# Antibody Fv substitutions against a CSMD1 Sushi domain

The target is a Sushi domain of human CUB and sushi domain-containing protein 1 (CSMD1).

Target sequence: VACPSIEAQLSEHVIWRLVSGSLNEYGAQVLLSCSPGYYLEGWRLLRCQANGTWNIGDERPSCRV

Starting Fv, numbered sequentially along each chain: VH: QITLKESGPTLVKPTQTLTLTCTVSGFSLTSYDVNWIRQPPGKALEWLGVIWENDNKYYNAAFMSRLTITKDNSKNQVVLTMNNMDPVDTATYYCAREDVSYGELKIDYWGQGTLVTVSS VL: DIQMTQSPSSLSASVGDRVTITCKASQDKQGYLAWYQQKPGKAPKLLIYDASDRYTGVPDRFSGSGYGTDFTFTISSLQPEDIATYFCQQEYRRYATFGQGTKLEIK

Computed backbone of the complex, before any changes:
């Protein structure tokens, strides 16, 4: 099971780091943060789910002031 | 040795502002998040909010209009301020460290808690 | 908001019994699920994180399982020192929510 590229899910100023698993595969976990001065909206930790999607939910990750 | 300790007033009158200080030791506030959680006597734990290592702050929607969390990394202190206290806010207040390393999102060390009574 | 509902709210069992506590999330948001033990007058202690991983120093009689909305905490053989209230907690996005707790007593 593979998920779409995580970079396609993220907006400007969002920084990501793989913290578990293999990137874009089921069970992968990615920790999000923002460039200095910004606040993260949406999920902090994303998981590549068994259904082939990231658990982004109804709020796309983004960084705001 | 990792410790967190809550300090501040134990009795507050209705409408007053509560200020609690969490003093931490054995870890850096630039590397770990700190949560505030309260527990009314005999009742469930209630999450209040968190301040991240990068100073971002997130609050429980039920409290966000009267709740502020700040910190001073160099003094190892995290401060909770809650305005307009009411007797229903009587609870033991805890600060607790959250480890987010390696995707493990866990609240692993808790302070002993401090009971705050709100009454006239 | 995600609600976390624990069952049962209280439970009485004998030493040596297998004890099972469940926690249901109101929605499947794939959050991080943890279990805590709280003894009277003490702060909670983390037992299980990420639904099934045992925290350091936690005896292996404590375990967790589940996915989606249905999570289970099990004590395989109840010991006298396990008298406590047990809470589940989910971290969803940047927010945490605790279950209402299950009070466990030895009969």
């Amino acid at each position: 099971v593979a998920c779409p590229s995580i970079e396609a899910q993220l907006s400007e100023h969002v920084i990501w780091r793989l913290v578990s698993g293999s990137l874009n595969e089921y069970g992968a976990q990615v920790l999000l943060s923002c460039s200095p001065g910004y606040y993260l909206e949406g999920w902090r930790l994303l998981r590549c789910q068994a259904n082939g999607t990231w658990n982004i939910g109804d709020e796309r990750p983004s960084c705001r002031v | 040795q990792i410790t967190l300790k809550e300090s501040g007033p134990t009795l507050v009158k209705p409408t007053q502002t509560l200020t609690l200080t969490c003093t931490v030791s054995g870890f850096s506030l630039t590397s770990y998040d700190v949560n505030w959680i309260r527990q009314p006597p005999g009742k469930a734990l209630e999450w209040l909010g968190v301040i991240w290592e990068n100073d971002n702050k997130y609050y429980n929607a039920a409290f966000m209009s009267r709740l502020t969390i700040t910190k001073d990394n160099s003094k190892n202190q995290v401060v909770l301020t809650m305005n307009n206290m009411d007797p229903v806010d009587t609870a033991t207040y805890y600060c607790a460290r959250e480890d987010v390393s390696y995707g493990e999102l866990k609240i692993d060390y808790w302070g002993q808690g401090t009971l705050v009574t709100v009454s006239s | 908001d995600i609600q976390m509902t624990q069952s049962p709210s209280s439970l009485s069992a004998s030493v040596g019994d297998r004890v099972t506590i469940t926690c249901k999330a109101s929605q499947d948001k794939q959050g991080y699920l943890a279990w805590y033990q709280q003894k009277p007058g003490k702060a909670p202690k983390l037992l299980i994180y990420d639904a099934s991983d045992r925290y350091t120093g936690v005896p292996d009689r404590f375990s967790g399982s589940g996915y989606g909305t249905d999570f289970t905490f099990t004590i395989s053989s109840l010991q006298p020192e396990d008298i406590a209230t047990y809470f589940c907690q989910q971290e969803y996005r940047r927010y945490a929510t605790f279950g209402q707790g299950t009070k466990l007593e030895i009969k």

All structures and substitution effects here are computational predictions, not measurements.

## 1. VL E91Q and VL R94T

VL E91Q with VL R94T against the target: predicted favorable. VL residue 91 only grazes target W43, before and after. VL R94 forms a salt bridge with target E41 and a hydrogen bond to the target G42 backbone, whereas threonine just brushes target L40 and G42. VL R93 also stops packing against target E59. These losses do not explain the gain, and neither substitution can be credited alone. The double mutant becomes the incumbent.

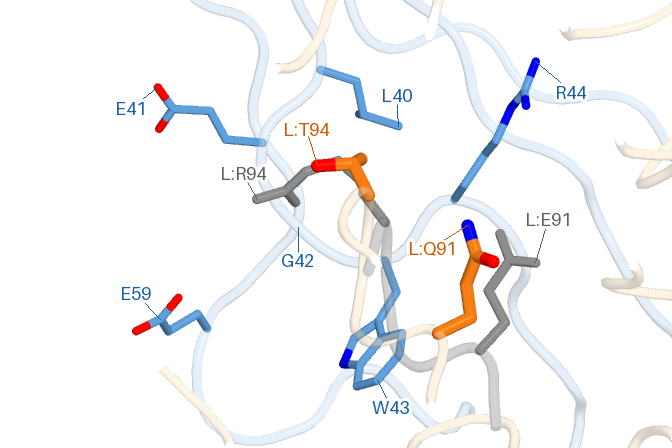
VL R94T and VL E91Q, with old side chains gray, new ones orange, and target residues, including E41, G42 and W43, blue. Dashes in these pictures mark polar contacts in a single prediction; the text goes by what most predictions agree on, which may be fewer bonds.

## 2. VL R93T

Adding VL R93T is expected to weaken binding. This CDR-L3 arginine lies against target G42 and W43 and pairs with target E59. Threonine only skims target G42 and R44, and the Fv docks differently. A short, neutral side chain probably cannot replace arginine's reach and charge. The incumbent stays.

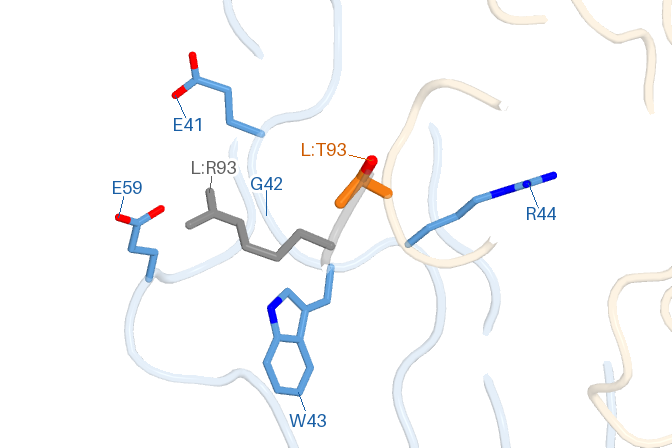
VL R93T with target G42, W43, R44 and E59.

## 3. VH D33N and VH V100T

Calculations indicate that VH D33N with VH V100T strongly disfavors complex formation. In the incumbent, VH D33 forms a salt bridge with target R44, and VH V100 rests against target L31 and R44. The mutant cannot be placed reliably, so its contacts are unknown. Losing the charge or making the valine site polar could each be responsible. Neither substitution is kept.

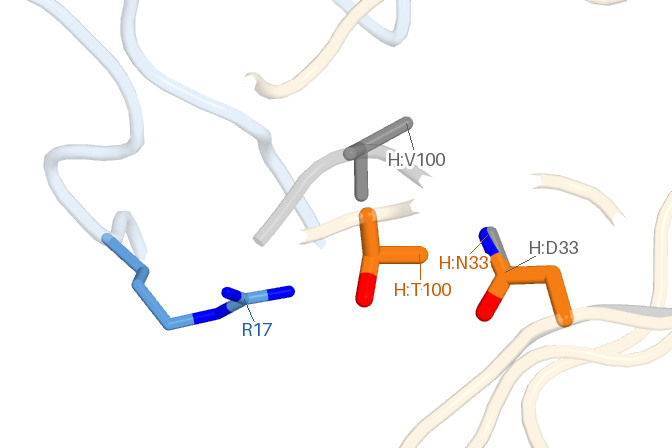
VH V100T and VH D33N with target R17, the old binder overlaid on the new pose.

## 4. VH W52F and VL K29Y

VH W52F with VL K29Y versus the incumbent in predicted binding: a large advantage to the incumbent, which stays. VH W52 packs against target L40 and R44, while VL K29 hardly reaches target W43 and D58. The mutant has no dependable docking geometry. Shrinking the more engaged side chain is a plausible cause, but this pair cannot establish it.

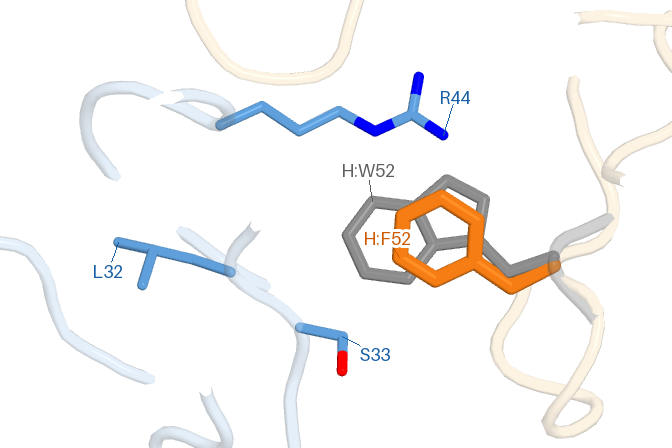
VH W52F with target L32, S33 and R44, the old binder overlaid on the new pose.

## 5. VL Y92G

VL Y92G is evaluated for its effect on binding, and the prediction is strongly favorable. Tyrosine packs against target W43, whereas glycine makes a backbone-to-backbone hydrogen bond with target R44. Removing the ring may let CDR-L3 settle closer to the target's main chain.

Elsewhere, VL Q30 takes up packing against target W43, and VH G103 gains a backbone hydrogen bond to target R47. VH W52 trades target L40 for S33, and VH N56 releases target Y38 and Y39. This mutant becomes the incumbent.

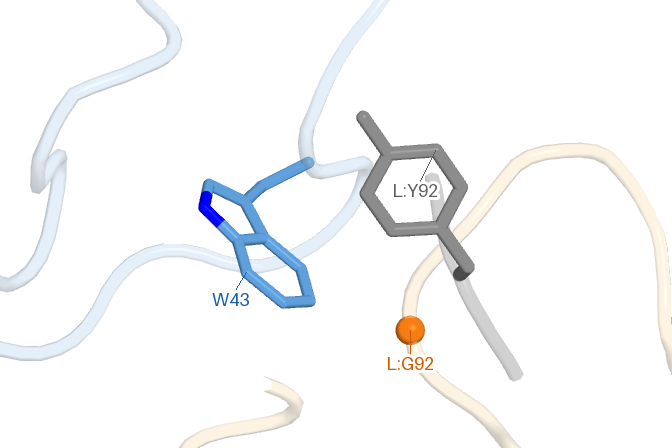
VL Y92G with target W43, the old binder overlaid on the new pose.

## 6. VL D28W

VL D28W against the target: predicted unfavorable. Like the aspartate, tryptophan only grazes target W43, so the large ring adds no real packing there. The pose shifts: VH D33 and VH W52 leave target R44 for R17, and VH G103 loses its bond to target R47. The cost may lie in this rearrangement. The substitution is dropped.

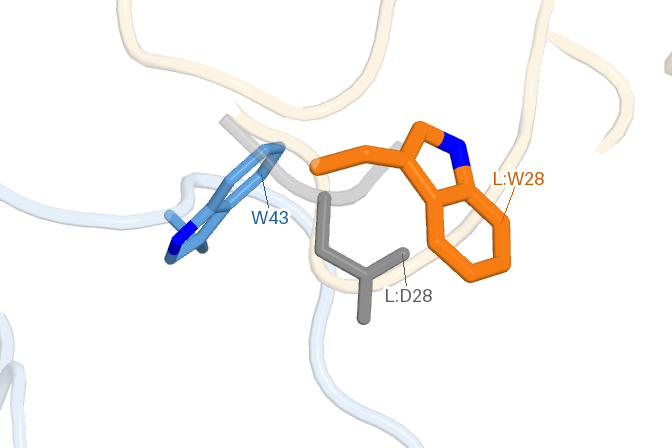
VL D28W with target W43, the old binder overlaid on the new pose.

## 7. VL K29V

Adding VL K29V is expected to tighten binding. Lysine and valine both make only glancing contact with target W43, so the contacts do not explain the gain. A compact hydrophobic residue might support the shape of CDR-L1 better. The mutant becomes the incumbent.

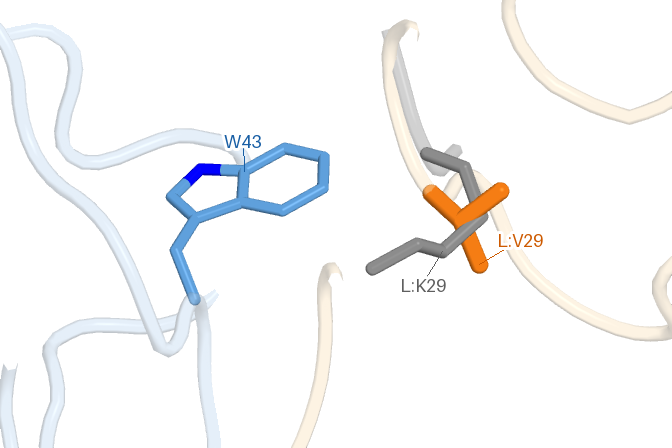
VL K29V with target W43, the old binder overlaid on the new pose.

## 8. VL Q91P

Calculations indicate that VL Q91P is roughly neutral toward complex formation. The glutamine's backbone hydrogen-bonds to target R44, while proline holds no consistent target contact. VL R93 gains packing against target G42, which may offset the loss. The incumbent stays.

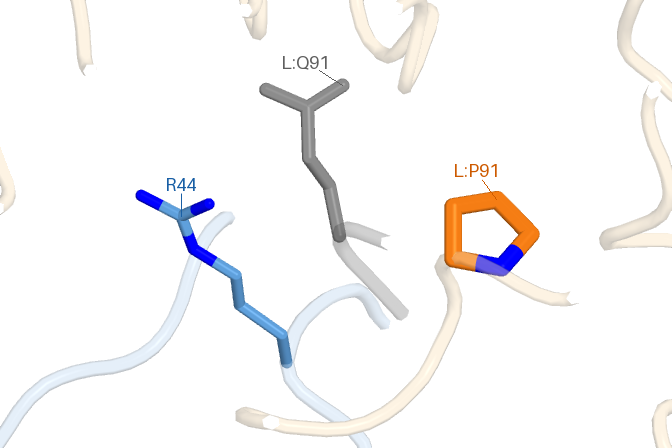
VL Q91P with target R44.

## 9. VH E53Y

VH E53Y versus the incumbent in predicted binding: about a tie. The glutamate, paired with target R44 in the starting Fv, packs against target R17 and forms a salt bridge with it in the incumbent. Tyrosine only brushes target R17, L31 and R44, so this ion pair appears dispensable, perhaps because desolvating the charges cancels much of their attraction. The glutamate is retained.

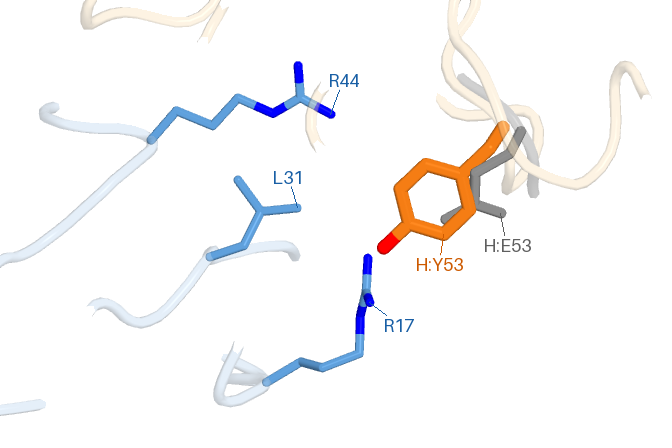
VH E53Y with target R17, L31 and R44, the old binder overlaid on the new pose.

## 10. VH G103N

VH G103N is assessed for binding, and the computed call is unfavorable. This CDR-H3 glycine lightly touches target V19, S20, Q29 and L45. Asparagine packs against target S20 and Q29, and VL T94 gains a backbone bond with target G42, but VL Q30 loses its hydrogen bond to target N55. A side chain here may strain the loop or nudge the Fv. The incumbent stays.

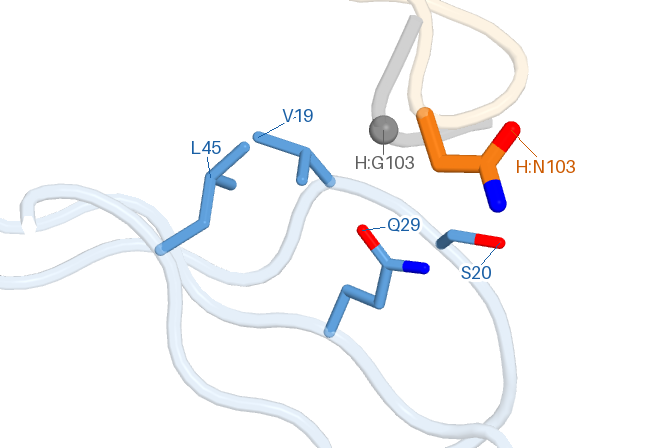
VH G103N with target V19, S20, Q29 and L45.

## 11. VH Y58F

VH Y58F against the target: predicted unfavorable. Tyrosine lies against target C34 and Y39 and hydrogen-bonds to the target L40 backbone. Phenylalanine lacks that bond and packs against target I15, S33 and C34. Despite new contacts elsewhere, the salt bridge from VL R93 to target E59 also disappears. The hydroxyl probably anchors the ring, and the tyrosine is retained.

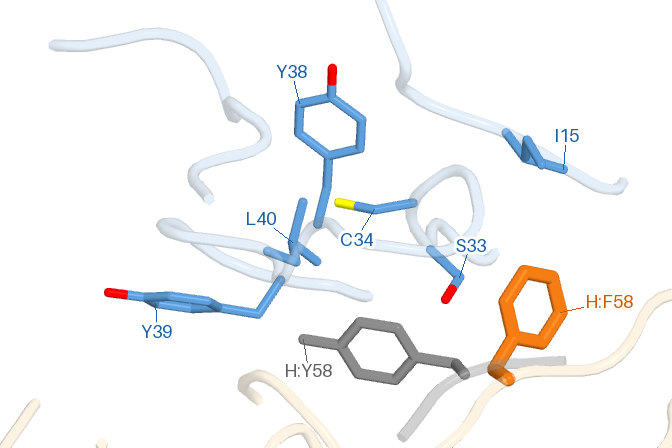
VH Y58F with target I15, S33, C34, Y39 and L40.

## 12. VH G103L

Adding VH G103L is expected to weaken binding. Like asparagine, leucine replaces glycine's light touches with packing against target S20 and Q29, and the bond from VL Q30 to target N55 is again lost. Polar and nonpolar side chains fare alike, suggesting that glycine's size or backbone freedom is what matters. The incumbent stays.

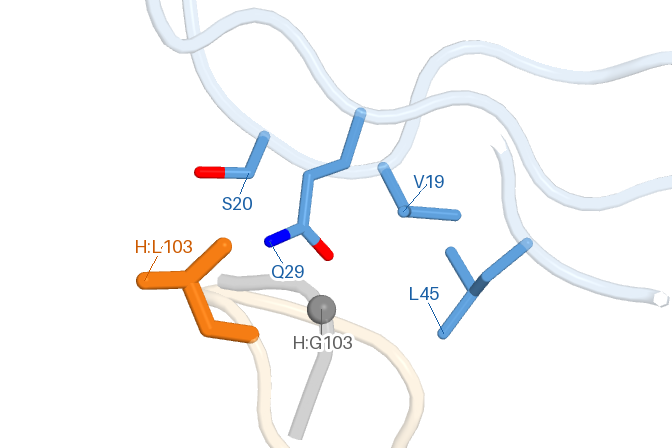
VH G103L with target V19, S20, Q29 and L45.

## 13. VL D28N

Calculations indicate that VL D28N has little effect on complex formation. In the incumbent, the aspartate packs against target W43. Asparagine only skims that ring, while VL R93 gains packing against target G42. The negative charge seems unnecessary, but the substitution is not carried forward.

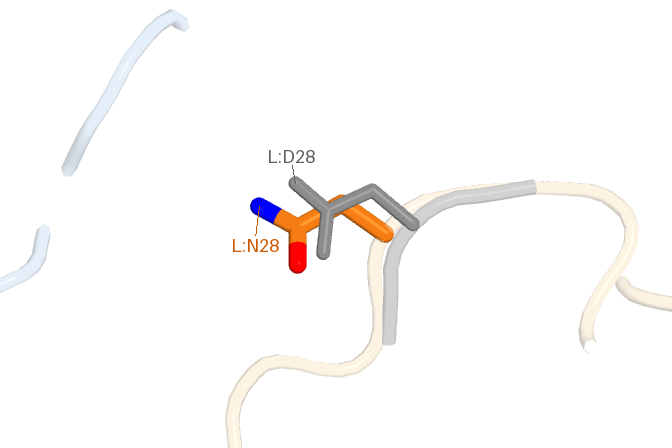
VL D28N, the old binder overlaid on the new pose, with no target residue near enough to draw.

## 14. VL Q91P and VL T94P

VL Q91P with VL T94P versus the incumbent in predicted binding: advantage to the incumbent. This time VL P91 keeps the backbone bond to target R44. VL T94 hydrogen-bonds to the target L40 backbone, whereas proline, with no donor, merely packs against that residue. VH Y58 also loses its bond to target L40 and its packing against target Y39. Since VL Q91P alone is neutral, the cost likely comes from VL T94P or from combining the prolines. Neither is kept.

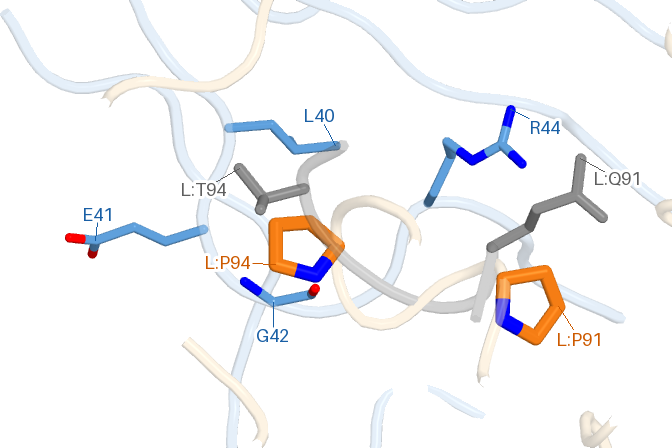
VL T94P and VL Q91P with target L40, E41, G42 and R44.

## 15. VH W52Q

VH W52Q is evaluated for binding, and the prediction is strongly unfavorable. The tryptophan spreads across target strand residues I15, W16, R17, L31, L32 and S33. Glutamine scarcely reaches target L32, S33 and R44, and VH Y58 loses its bond to target L40. New hydrogen bonds from VH N54 and VH N56 to target S33 apparently cannot replace the broad aromatic surface. The incumbent stays.

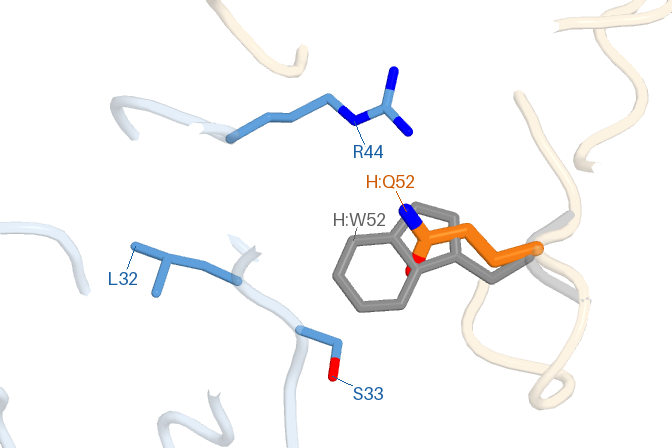
VH W52Q with target L32, S33 and R44, the old binder overlaid on the new pose.

## Final design

The overall best is mutant 7, which carries VL K29V, E91Q, Y92G and R94T and is predicted to bind far better than the starting Fv.

Final sequence: VH: QITLKESGPTLVKPTQTLTLTCTVSGFSLTSYDVNWIRQPPGKALEWLGVIWENDNKYYNAAFMSRLTITKDNSKNQVVLTMNNMDPVDTATYYCAREDVSYGELKIDYWGQGTLVTVSS VL: DIQMTQSPSSLSASVGDRVTITCKASQDVQGYLAWYQQKPGKAPKLLIYDASDRYTGVPDRFSGSGYGTDFTFTISSLQPEDIATYFCQQQGRTYATFGQGTKLEIK

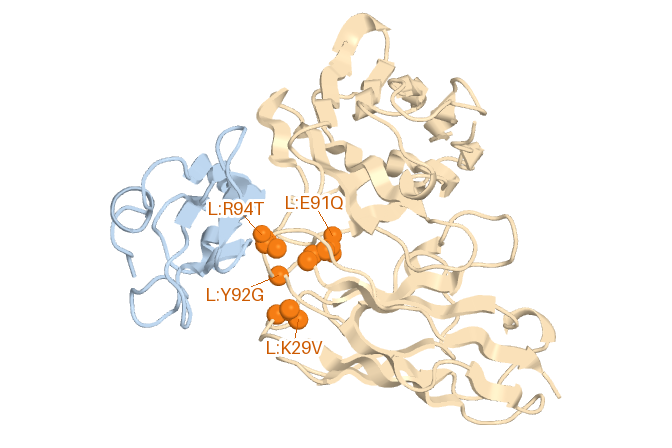
The whole final complex, with the target pale blue, the binder pale orange and side chains that differ from the start as orange spheres.

## What this target wants

In VH, the predictions favor tryptophan at 52 to cover the target's strands, tyrosine at 58 to hydrogen-bond to the target L40 backbone, and glycine at 103. Acidic VH D33, finally paired with target R17, and hydrophobic VH V100, against target V19 and L31, are worth keeping, although they are only tested together.

In VL, they favor glycine at 92 for main-chain bonding with target R44, arginine at 93 to reach target W43 and E59, and valine over lysine at 29. VL Q91 and T94 are favored as a pair, with the threonine also bonding to the target L40 backbone. VH E53Y, VL D28N and VL Q91P are each tolerated without benefit.

The predictions argue against a smaller polar residue at VH 52, bulk at VH 103 or VL 92, tryptophan at VL 28, a short neutral residue at VL 93, and giving up the hydrogen bonds to target L40.